An isoleucine flanked by two leucines forms a hydrophobic ridge on one helix of the target, an LTXXQ motif family protein from Thermoflavifilum. Arginines and glutamines surround it, and a 66-residue minibinder of three helices lies across it. Every structure and outcome described here is computed, and none rests on a binding measurement.

Target sequence: MRRSYLCLFFLVLAATQVNFTRLKAQNNARALQRIEALKIAYISQRLNLTPEEAEKFWPIYNQYEQEMNAARQQHRQQQLNAQHLASATDAQVNEALNDELAYEQQLVDIRKKYRQQFERVLPPRKVALLFVAEREFTNQLINQLKERQQRRRLQQKP

Starting binder: MSDSFDKLASLFQKVLDEAAGDPDAKVEAYKLLEKAVKEYDASGDFEKTAKNFEKSLKALLKKLKQ

Computed backbone of the complex, before any changes:
Amino acid sequence: MRRSYLCLFFLVLAATQVNFTRLKAQNNARALQRIEALKIAYISQRLNLTPEEAEKFWPIYNQYEQEMNAARQQHRQQQLNAQHLASATDAQVNEALNDELAYEQQLVDIRKKYRQQFERVLPPRKVALLFVAEREFTNQLINQLKERQQRRRLQQKP
Amino acid sequence: MSDSFDKLASLFQKVLDEAAGDPDAKVEAYKLLEKAVKEYDASGDFEKTAKNFEKSLKALLKKLKQ
Repeated sequence: MRRSYLCLFFLVLAATQVNFTRLKAQNNARALQRIEALKIAYISQRLNLTPEEAEKFWPIYNQYEQEMNAARQQHRQQQLNAQHLASATDAQVNEALNDELAYEQQLVDIRKKYRQQFERVLPPRKVALLFVAEREFTNQLINQLKERQQRRRLQQKP
Repeated sequence: MSDSFDKLASLFQKVLDEAAGDPDAKVEAYKLLEKAVKEYDASGDFEKTAKNFEKSLKALLKKLKQ
């Protein structure tokens, strides 16, 4: 009897932990989908994409982001930090420096590759605006603080 | 002042780039921004809020690089 209660107790704990982990993952996925929808809306508006342009553009943009994210993820696995650098040999340090430069070149190569693909479906002006819009989207998120500060400053004016 | 916001935005983007392939880390970054907005709404102290936000972003960036 005592062993039966212990087994049931551990089964309940394991099931609860799995359900909590699944719920957290579902909530995070919904939050990310909302942010991605905001980004898509911002870029579409900023570039003034026509329906025809949007249909051709978005599959290319999704491929572009997948390649950029894969490169960033691979680089993160290989980065030196200050703690690791203190124990590294000169050969290891030189390899890490080469890897850093190769990473920067890889990002440039991806951007060059996809600039050509974007130019097949968008006028050059809209391709230039795309790179501006990506930087602006992060600023728009931070703009909540800027707008609140500006409102408080105006309220404090005589 | 616009340079201060550009600095925060650049740091925030760097955190998001380092969180590539890690949806929980991305959500954590967005929640830090939400917390900063709420903190500023409550306190009215922009310099303290911006400093706390920057500190939190740098801590998350350091955790992601481990």

In the starting design, the binder's Phe5 and Phe12 (helix 1), Tyr30, Leu33 and Val37 (helix 2) and Phe53 (helix 3) cover that ridge, made of target Leu141, Ile142 and Leu145. To either side, binder Asp17 pairs with target Arg72 and binder Asp41 with target Arg148. Each candidate is built on the template, meaning the best design so far, and its replacements carry forward only if it scores above that template.

Q13I/Y30W scores below the starting design. On binder helix 1, Gln13 hydrogen-bonds to target Thr138, while Tyr30 rests against target Ile35 and Leu141. Isoleucine cannot make that side-chain bond, and tryptophan may be too large for the tyrosine's place. The candidate has no reliable predicted pose, however, and either replacement could be responsible.

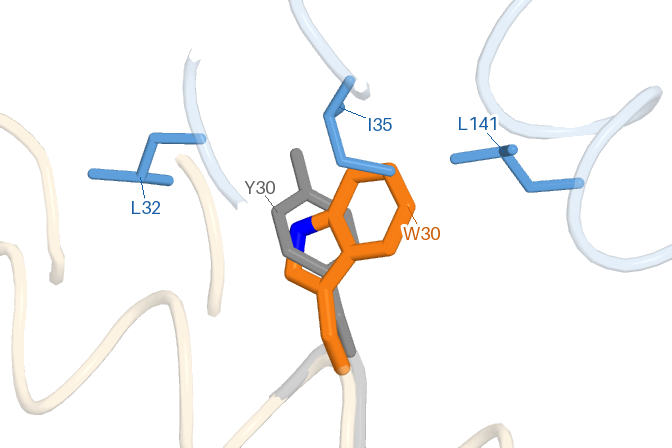
Y30W overlaid on the template's pose, with the old side chain gray, the new one orange, and target Leu32, Ile35 and Leu141 blue. Throughout, dashed lines are the polar contacts of just the one model drawn; the text goes by what most predictions agree on, which may be fewer bonds.

V27R/L33R, both on helix 2, also scores below the template. The binder's Val27 meets target Asn28 and Leu32, and its Leu33 meets target Leu141. With the arginines, the binder cannot be placed with confidence, plausibly because two long, charged side chains now face largely hydrophobic surface.

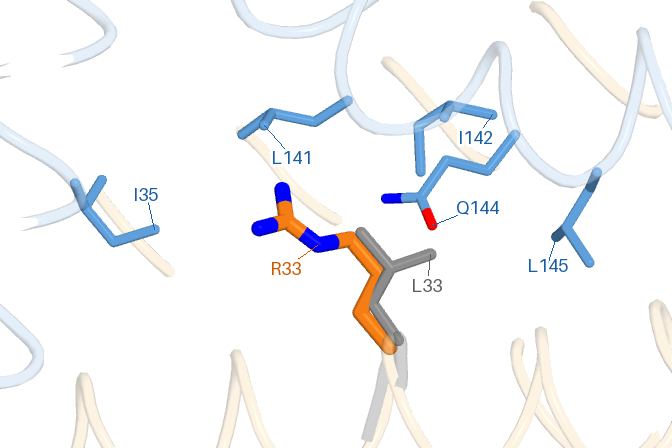
L33R overlaid on the template's pose, beside target Ile35, Leu141, Ile142, Gln144 and Leu145.

With F46N on helix 3, the candidate scores below the template. The binder's Phe46 lies against target Gln149, and with asparagine the pose becomes uncertain. Although the partner is polar, a small amide seems a poor substitute for the ring's broad packing surface.

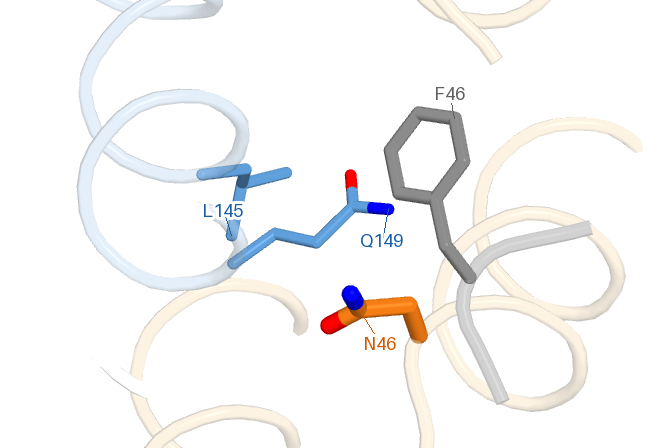
F46N with target Leu145 and Gln149.

D6E/A9S, on helix 1, scores about level with the template and is not kept. Neither acid at binder position 6 holds a steady target contact. The binder's Ala9 only grazes the target, whereas serine hydrogen-bonds to target Asn139 and packs against Ile142. The new bond may merely repay the cost of taking a hydroxyl out of water.

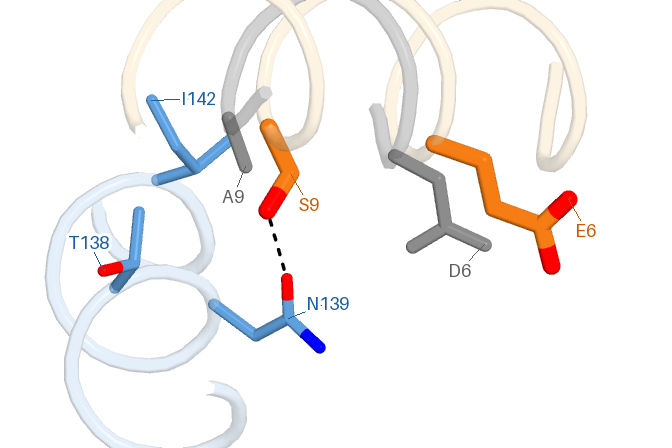
D6E/A9S with target Thr138, Asn139 and Ile142.

F12L/V27L scores above the template and takes its place. At binder position 12, leucine keeps the phenylalanine's contacts with target Thr138 and Ile142 and adds Leu141. At position 27, leucine still meets target Asn28 but leaves Leu32, which binder Tyr30 picks up. Binder Phe5 also gains target Ile142, while binder Asp24 loses its hydrogen bond to target Asn28. A branched side chain may fit the ridge better than a flat ring, but neither replacement is tested alone.

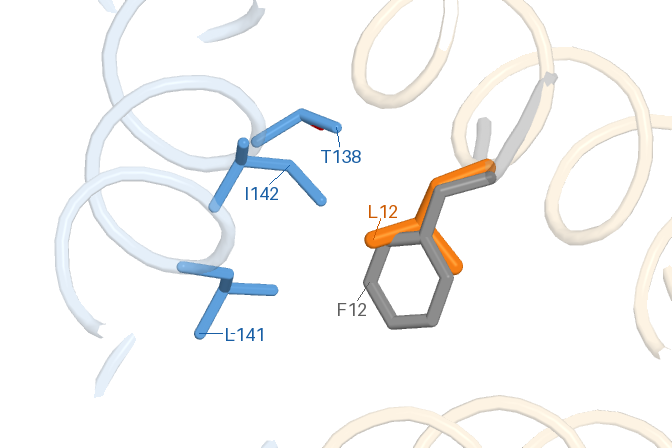
F12L with target Thr138, Leu141 and Ile142.

E18K/Y40F scores below the new template. On binder helix 1, Lys18 keeps the glutamate's backbone hydrogen bond to target Arg76 and adds a bond to Gln79. On helix 2, Phe40 lies against target Arg148, Gln149 and Arg152 as the tyrosine does, but binder Leu33 loses target Leu145. That loss, a positive charge near Arg76 or the missing hydroxyl could each contribute.

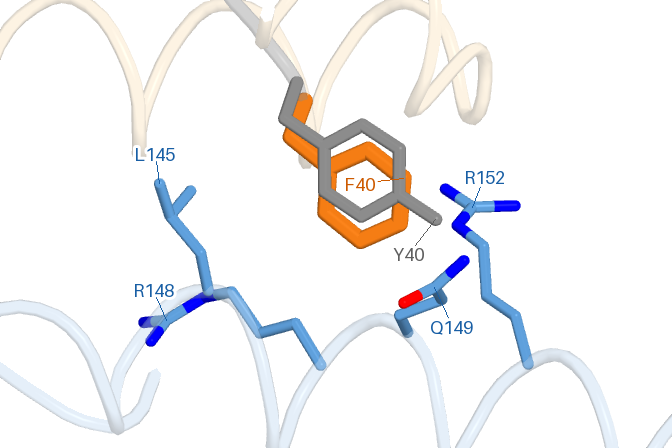
Y40F with target Leu145, Arg148, Gln149 and Arg152.

K31T/Q66L comes out about even with the template, which stays. On binder helix 2, threonine gives up Lys31's hydrogen bond to target Asn28, while binder Lys26 gains contact with target Leu32. The binder's terminal residue only brushes the target, at Leu80 and Gln83 before and Asn81 after. These look like minor exchanges at the rim.

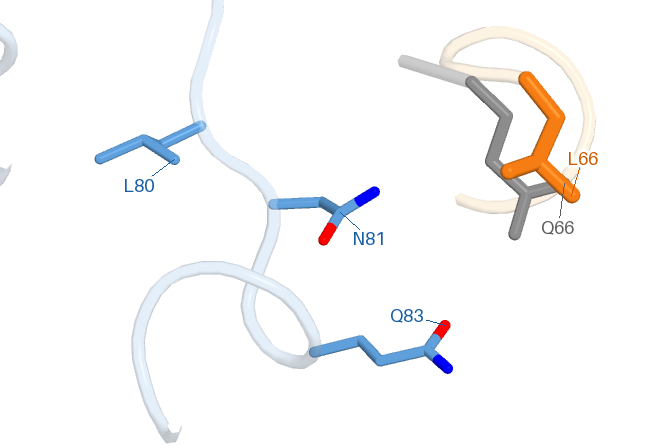
Q66L with target Leu80, Asn81 and Gln83.

The single replacement F46Y scores below the template. Either ring packs against target Gln149, and binder Leu8 even gains contact with target Ile142, so the contacts do not explain the drop.

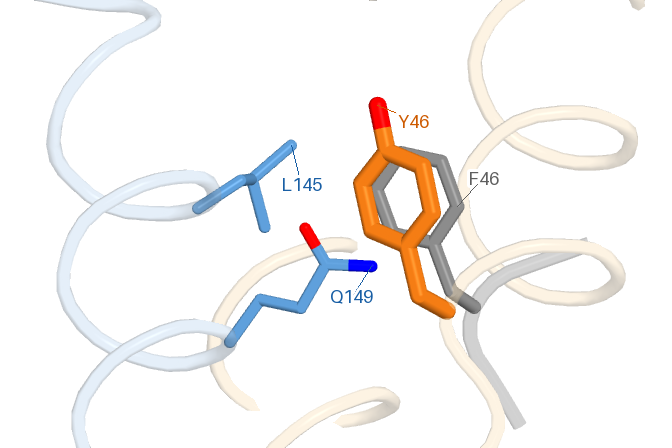
F46Y with target Leu145 and Gln149.

F53H scores far below the template. The binder's Phe53 reaches from helix 3 to target Ile142 and Leu145, and with histidine no dependable pose emerges. The smaller, polar ring probably suits this hydrophobic spot poorly, and it may also unsettle the binder's own core.

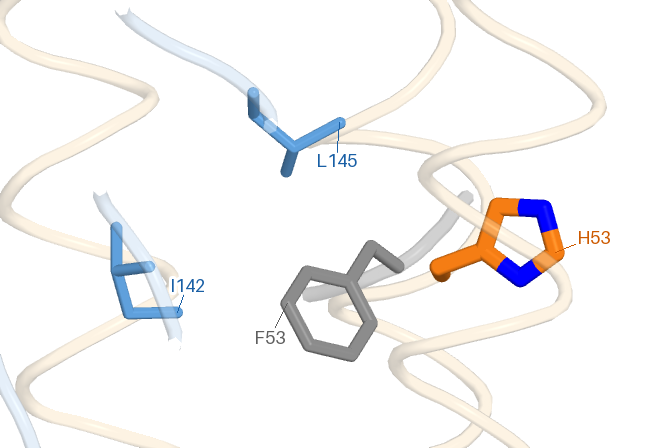
F53H overlaid on the template's pose, with target Ile142 and Leu145.

Two loop replacements, G21Q/S43E, give a candidate that scores below the template. Binder Gln21 packs against target Asn69, which the glycine hardly reaches, and position 43 has no steady contact either way. Elsewhere, binder Gln13 loses its packing with target Thr138, and binder Phe53 with target Leu145. The altered loops may shift the helices, trading central contacts for a peripheral one.

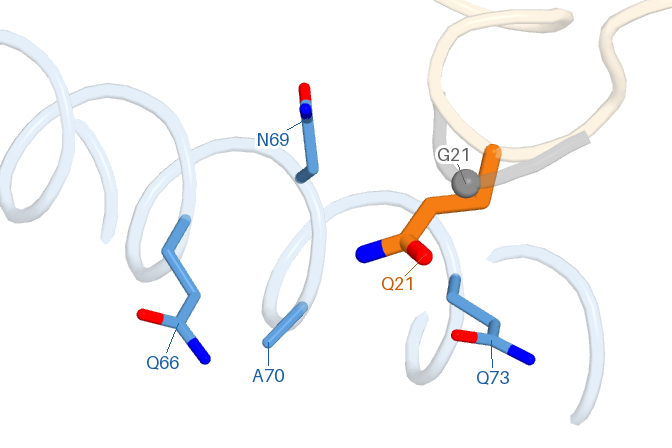
G21Q with the target's Gln66, Asn69, Ala70 and Gln73.

Q13A/L64Y scores below the template too. Alanine removes the binder amide that bonds to target Thr138, and tyrosine adds bulk late in helix 3, where Leu64 just skims target Arg76. The resulting pose is too uncertain to show which matters.

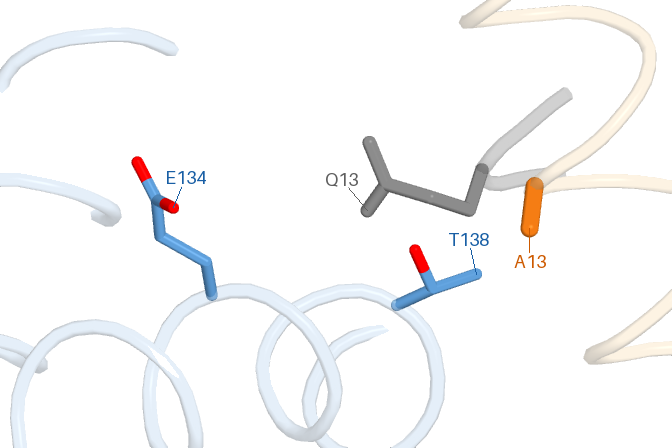
Q13A with target Glu134 and Thr138.

With L12K/E34Q, the design scores far below the template. Binder Leu12 sits against target Thr138, Leu141 and Ile142, whereas Glu34 on binder helix 2 has no steady partner. The candidate finds no convincing placement. Burying lysine's charge against the ridge is the likelier cause, though the pair does not isolate it.

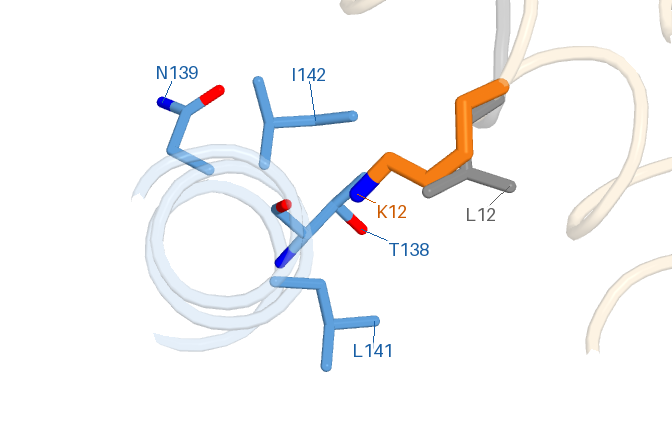
L12K overlaid on the template's pose, with target Thr138, Asn139, Leu141 and Ile142.

E18W/G44W scores roughly level with the template and is set aside. Binder Trp18 exchanges a backbone hydrogen bond to target Arg76 for packing against His75, Arg76 and Gln79. In the binder's second loop, Trp44 lies on target Arg152, which the glycine scarcely touches, and gains a backbone bond to it as binder Asp41 loses one. Covering more of the polar rim brings no clear predicted benefit.

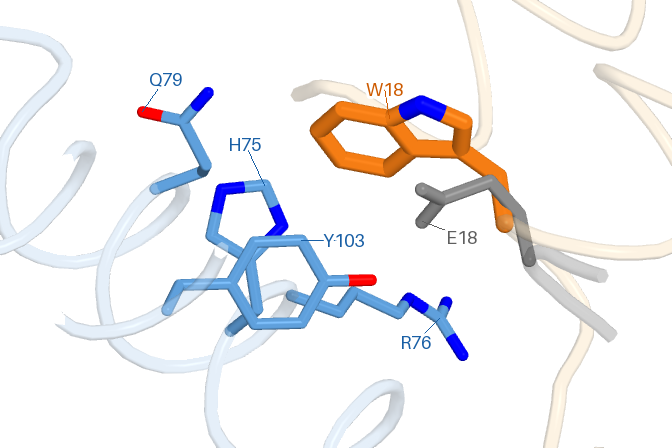
E18W with target His75, Arg76, Gln79 and Tyr103.

L8M, on helix 1, scores above the template and is carried forward. Binder Leu8 makes only glancing contact with target Ile142, but methionine packs against both Ile142 and Leu145. Its longer, flexible chain apparently reaches ridge surface that leucine cannot. The gain comes even though binder Leu33 and Phe53 lose target Leu145, and binder Met1 loses target Gln149.

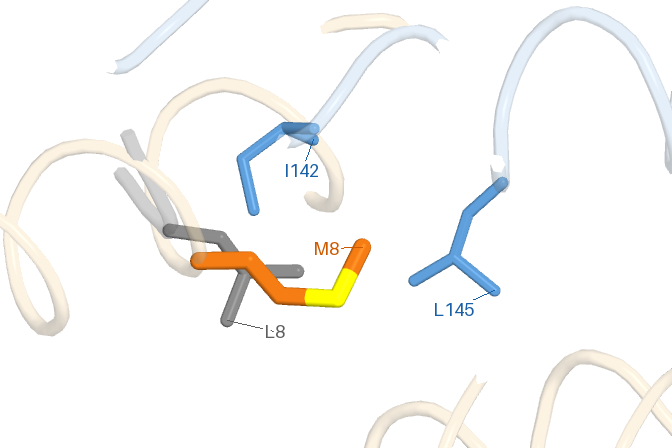
L8M with target Ile142 and Leu145.

F46Y, now on the template containing Met8, again scores below. The tyrosine keeps target Gln149 and adds Leu145. Binder Asp17 gains a salt bridge to target Arg72, while binder Gln13 loses its packing with target Thr138. Since the drop appears in both backgrounds, the hydroxyl itself may be unwelcome, perhaps because it is partly buried.

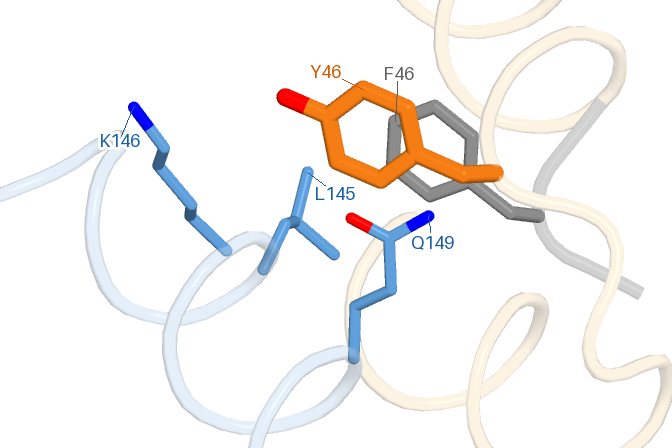
F46Y with target Leu145, Lys146 and Gln149.

K38R leaves the design about level with the template and is not adopted. Neither lysine nor arginine at this helix 2 position holds a target contact, and the charge is unchanged.

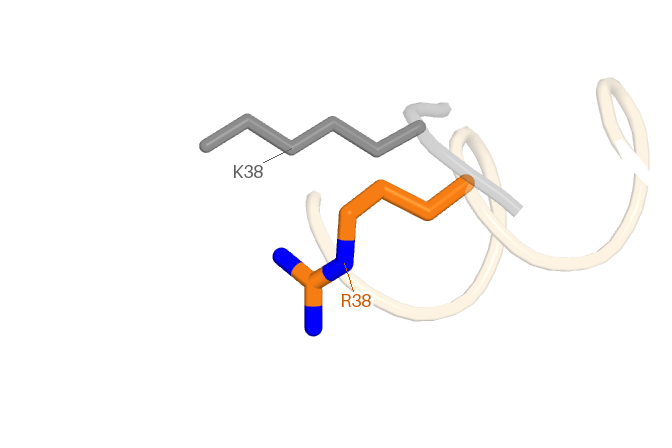
K38R, with no target residue close enough to be drawn.

A20D, in the binder's first loop, scores below the template. Aspartate keeps alanine's packing with target Asn69 and Arg72 and its backbone hydrogen bond to Arg76, and adds a salt bridge to Arg72. The contacts alone do not account for the result; the larger, charged side chain may strain the loop or be costly to strip of water.

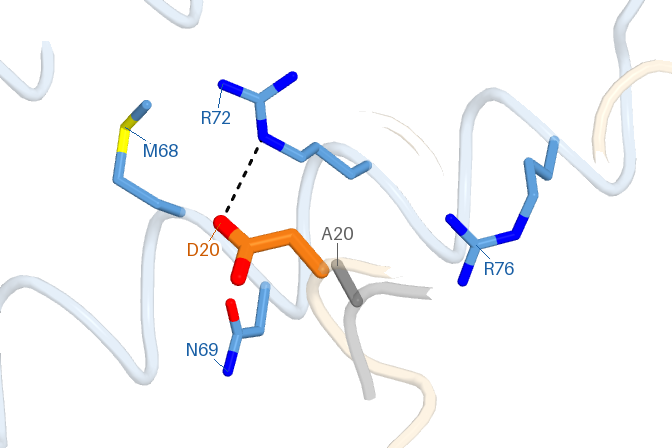
A20D with target Met68, Asn69, Arg72 and Arg76.

S43G/L64I scores above the template, and both replacements are kept. Binder Gly43 comes faintly within reach of target Arg152, unlike the serine, and binder Ile64 skims target Arg76 as the leucine does. The clearer changes lie elsewhere: binder Asp17 gains packing and a salt bridge with target Arg72, and a backbone bond to target Arg152 passes from binder Asp41 to Tyr40. This suggests an indirect adjustment of fit, from either replacement or both.

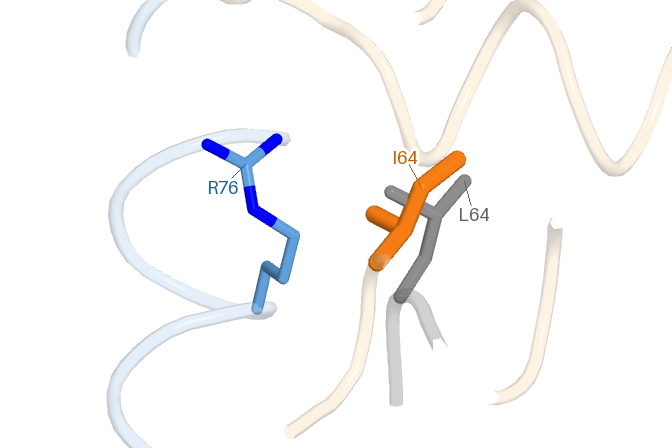
L64I with target Arg76.

A20G scores above that template and succeeds it. Glycine gives up alanine's packing with target Asn69 and Arg72 but keeps the backbone bond to Arg76. Binder Asp17 trades packing with target Arg72 for a backbone bond, binder Lys26 gains a salt bridge to target Glu36, and binder Lys31 a hydrogen bond to target Asn28. Taken with A20D, this suggests that small size and backbone freedom matter more here than side-chain contacts.

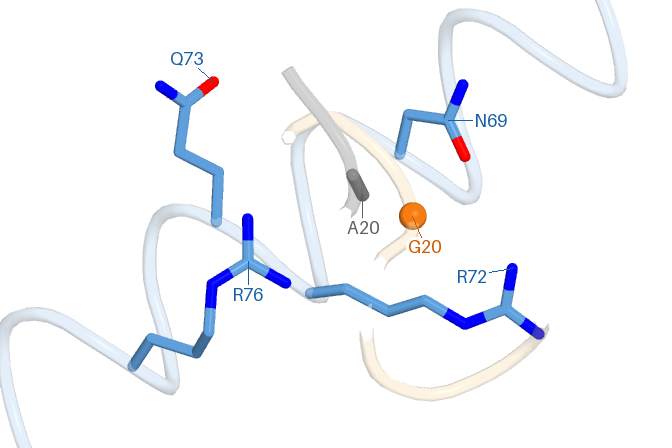
A20G with target Asn69, Arg72, Gln73 and Arg76.

The best design overall carries L8M/F12L/A20G/V27L/S43G/L64I. It scores far above the start, and its interface is predicted with confidence.

Final binder: MSDSFDKMASLLQKVLDEAGGDPDAKLEAYKLLEKAVKEYDAGGDFEKTAKNFEKSLKALLKKIKQ

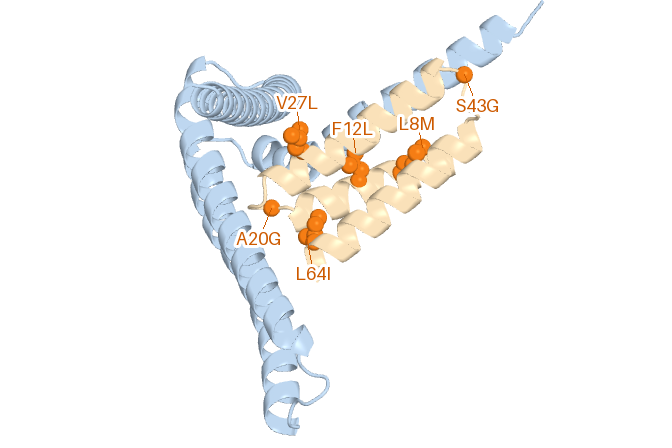
The whole final complex, with the target pale blue, the binder pale orange, and side chains that differ from the start as orange spheres.

The predictions favor a binder that covers target Leu141, Ile142 and Leu145 with hydrophobic side chains: methionine at binder position 8, leucine at 12 and phenylalanine at 53, supported by Phe5, Tyr30, Leu33 and Val37. At binder position 46, facing target Gln149, phenylalanine is preferred to both asparagine and tyrosine. Around this center, binder Gln13 bonds to target Thr138, binder Leu27 covers target Asn28, Ala31 and Leu32, and binder Tyr40 and Asp41 engage target Arg148. In the loops, the predictions favor glycine at 20 and possibly at 43, where the gain is shared with Ile64, while target Arg72, Arg76 and Arg152 are met through backbone hydrogen bonds.

Above all, the predictions argue against polar or charged side chains facing the ridge, clearly at binder position 53 and probably at 12 and 33. They also give little reason to add bulk at the rim or to pursue an extra polar contact for its own sake, since even a new salt bridge can accompany weaker predicted binding.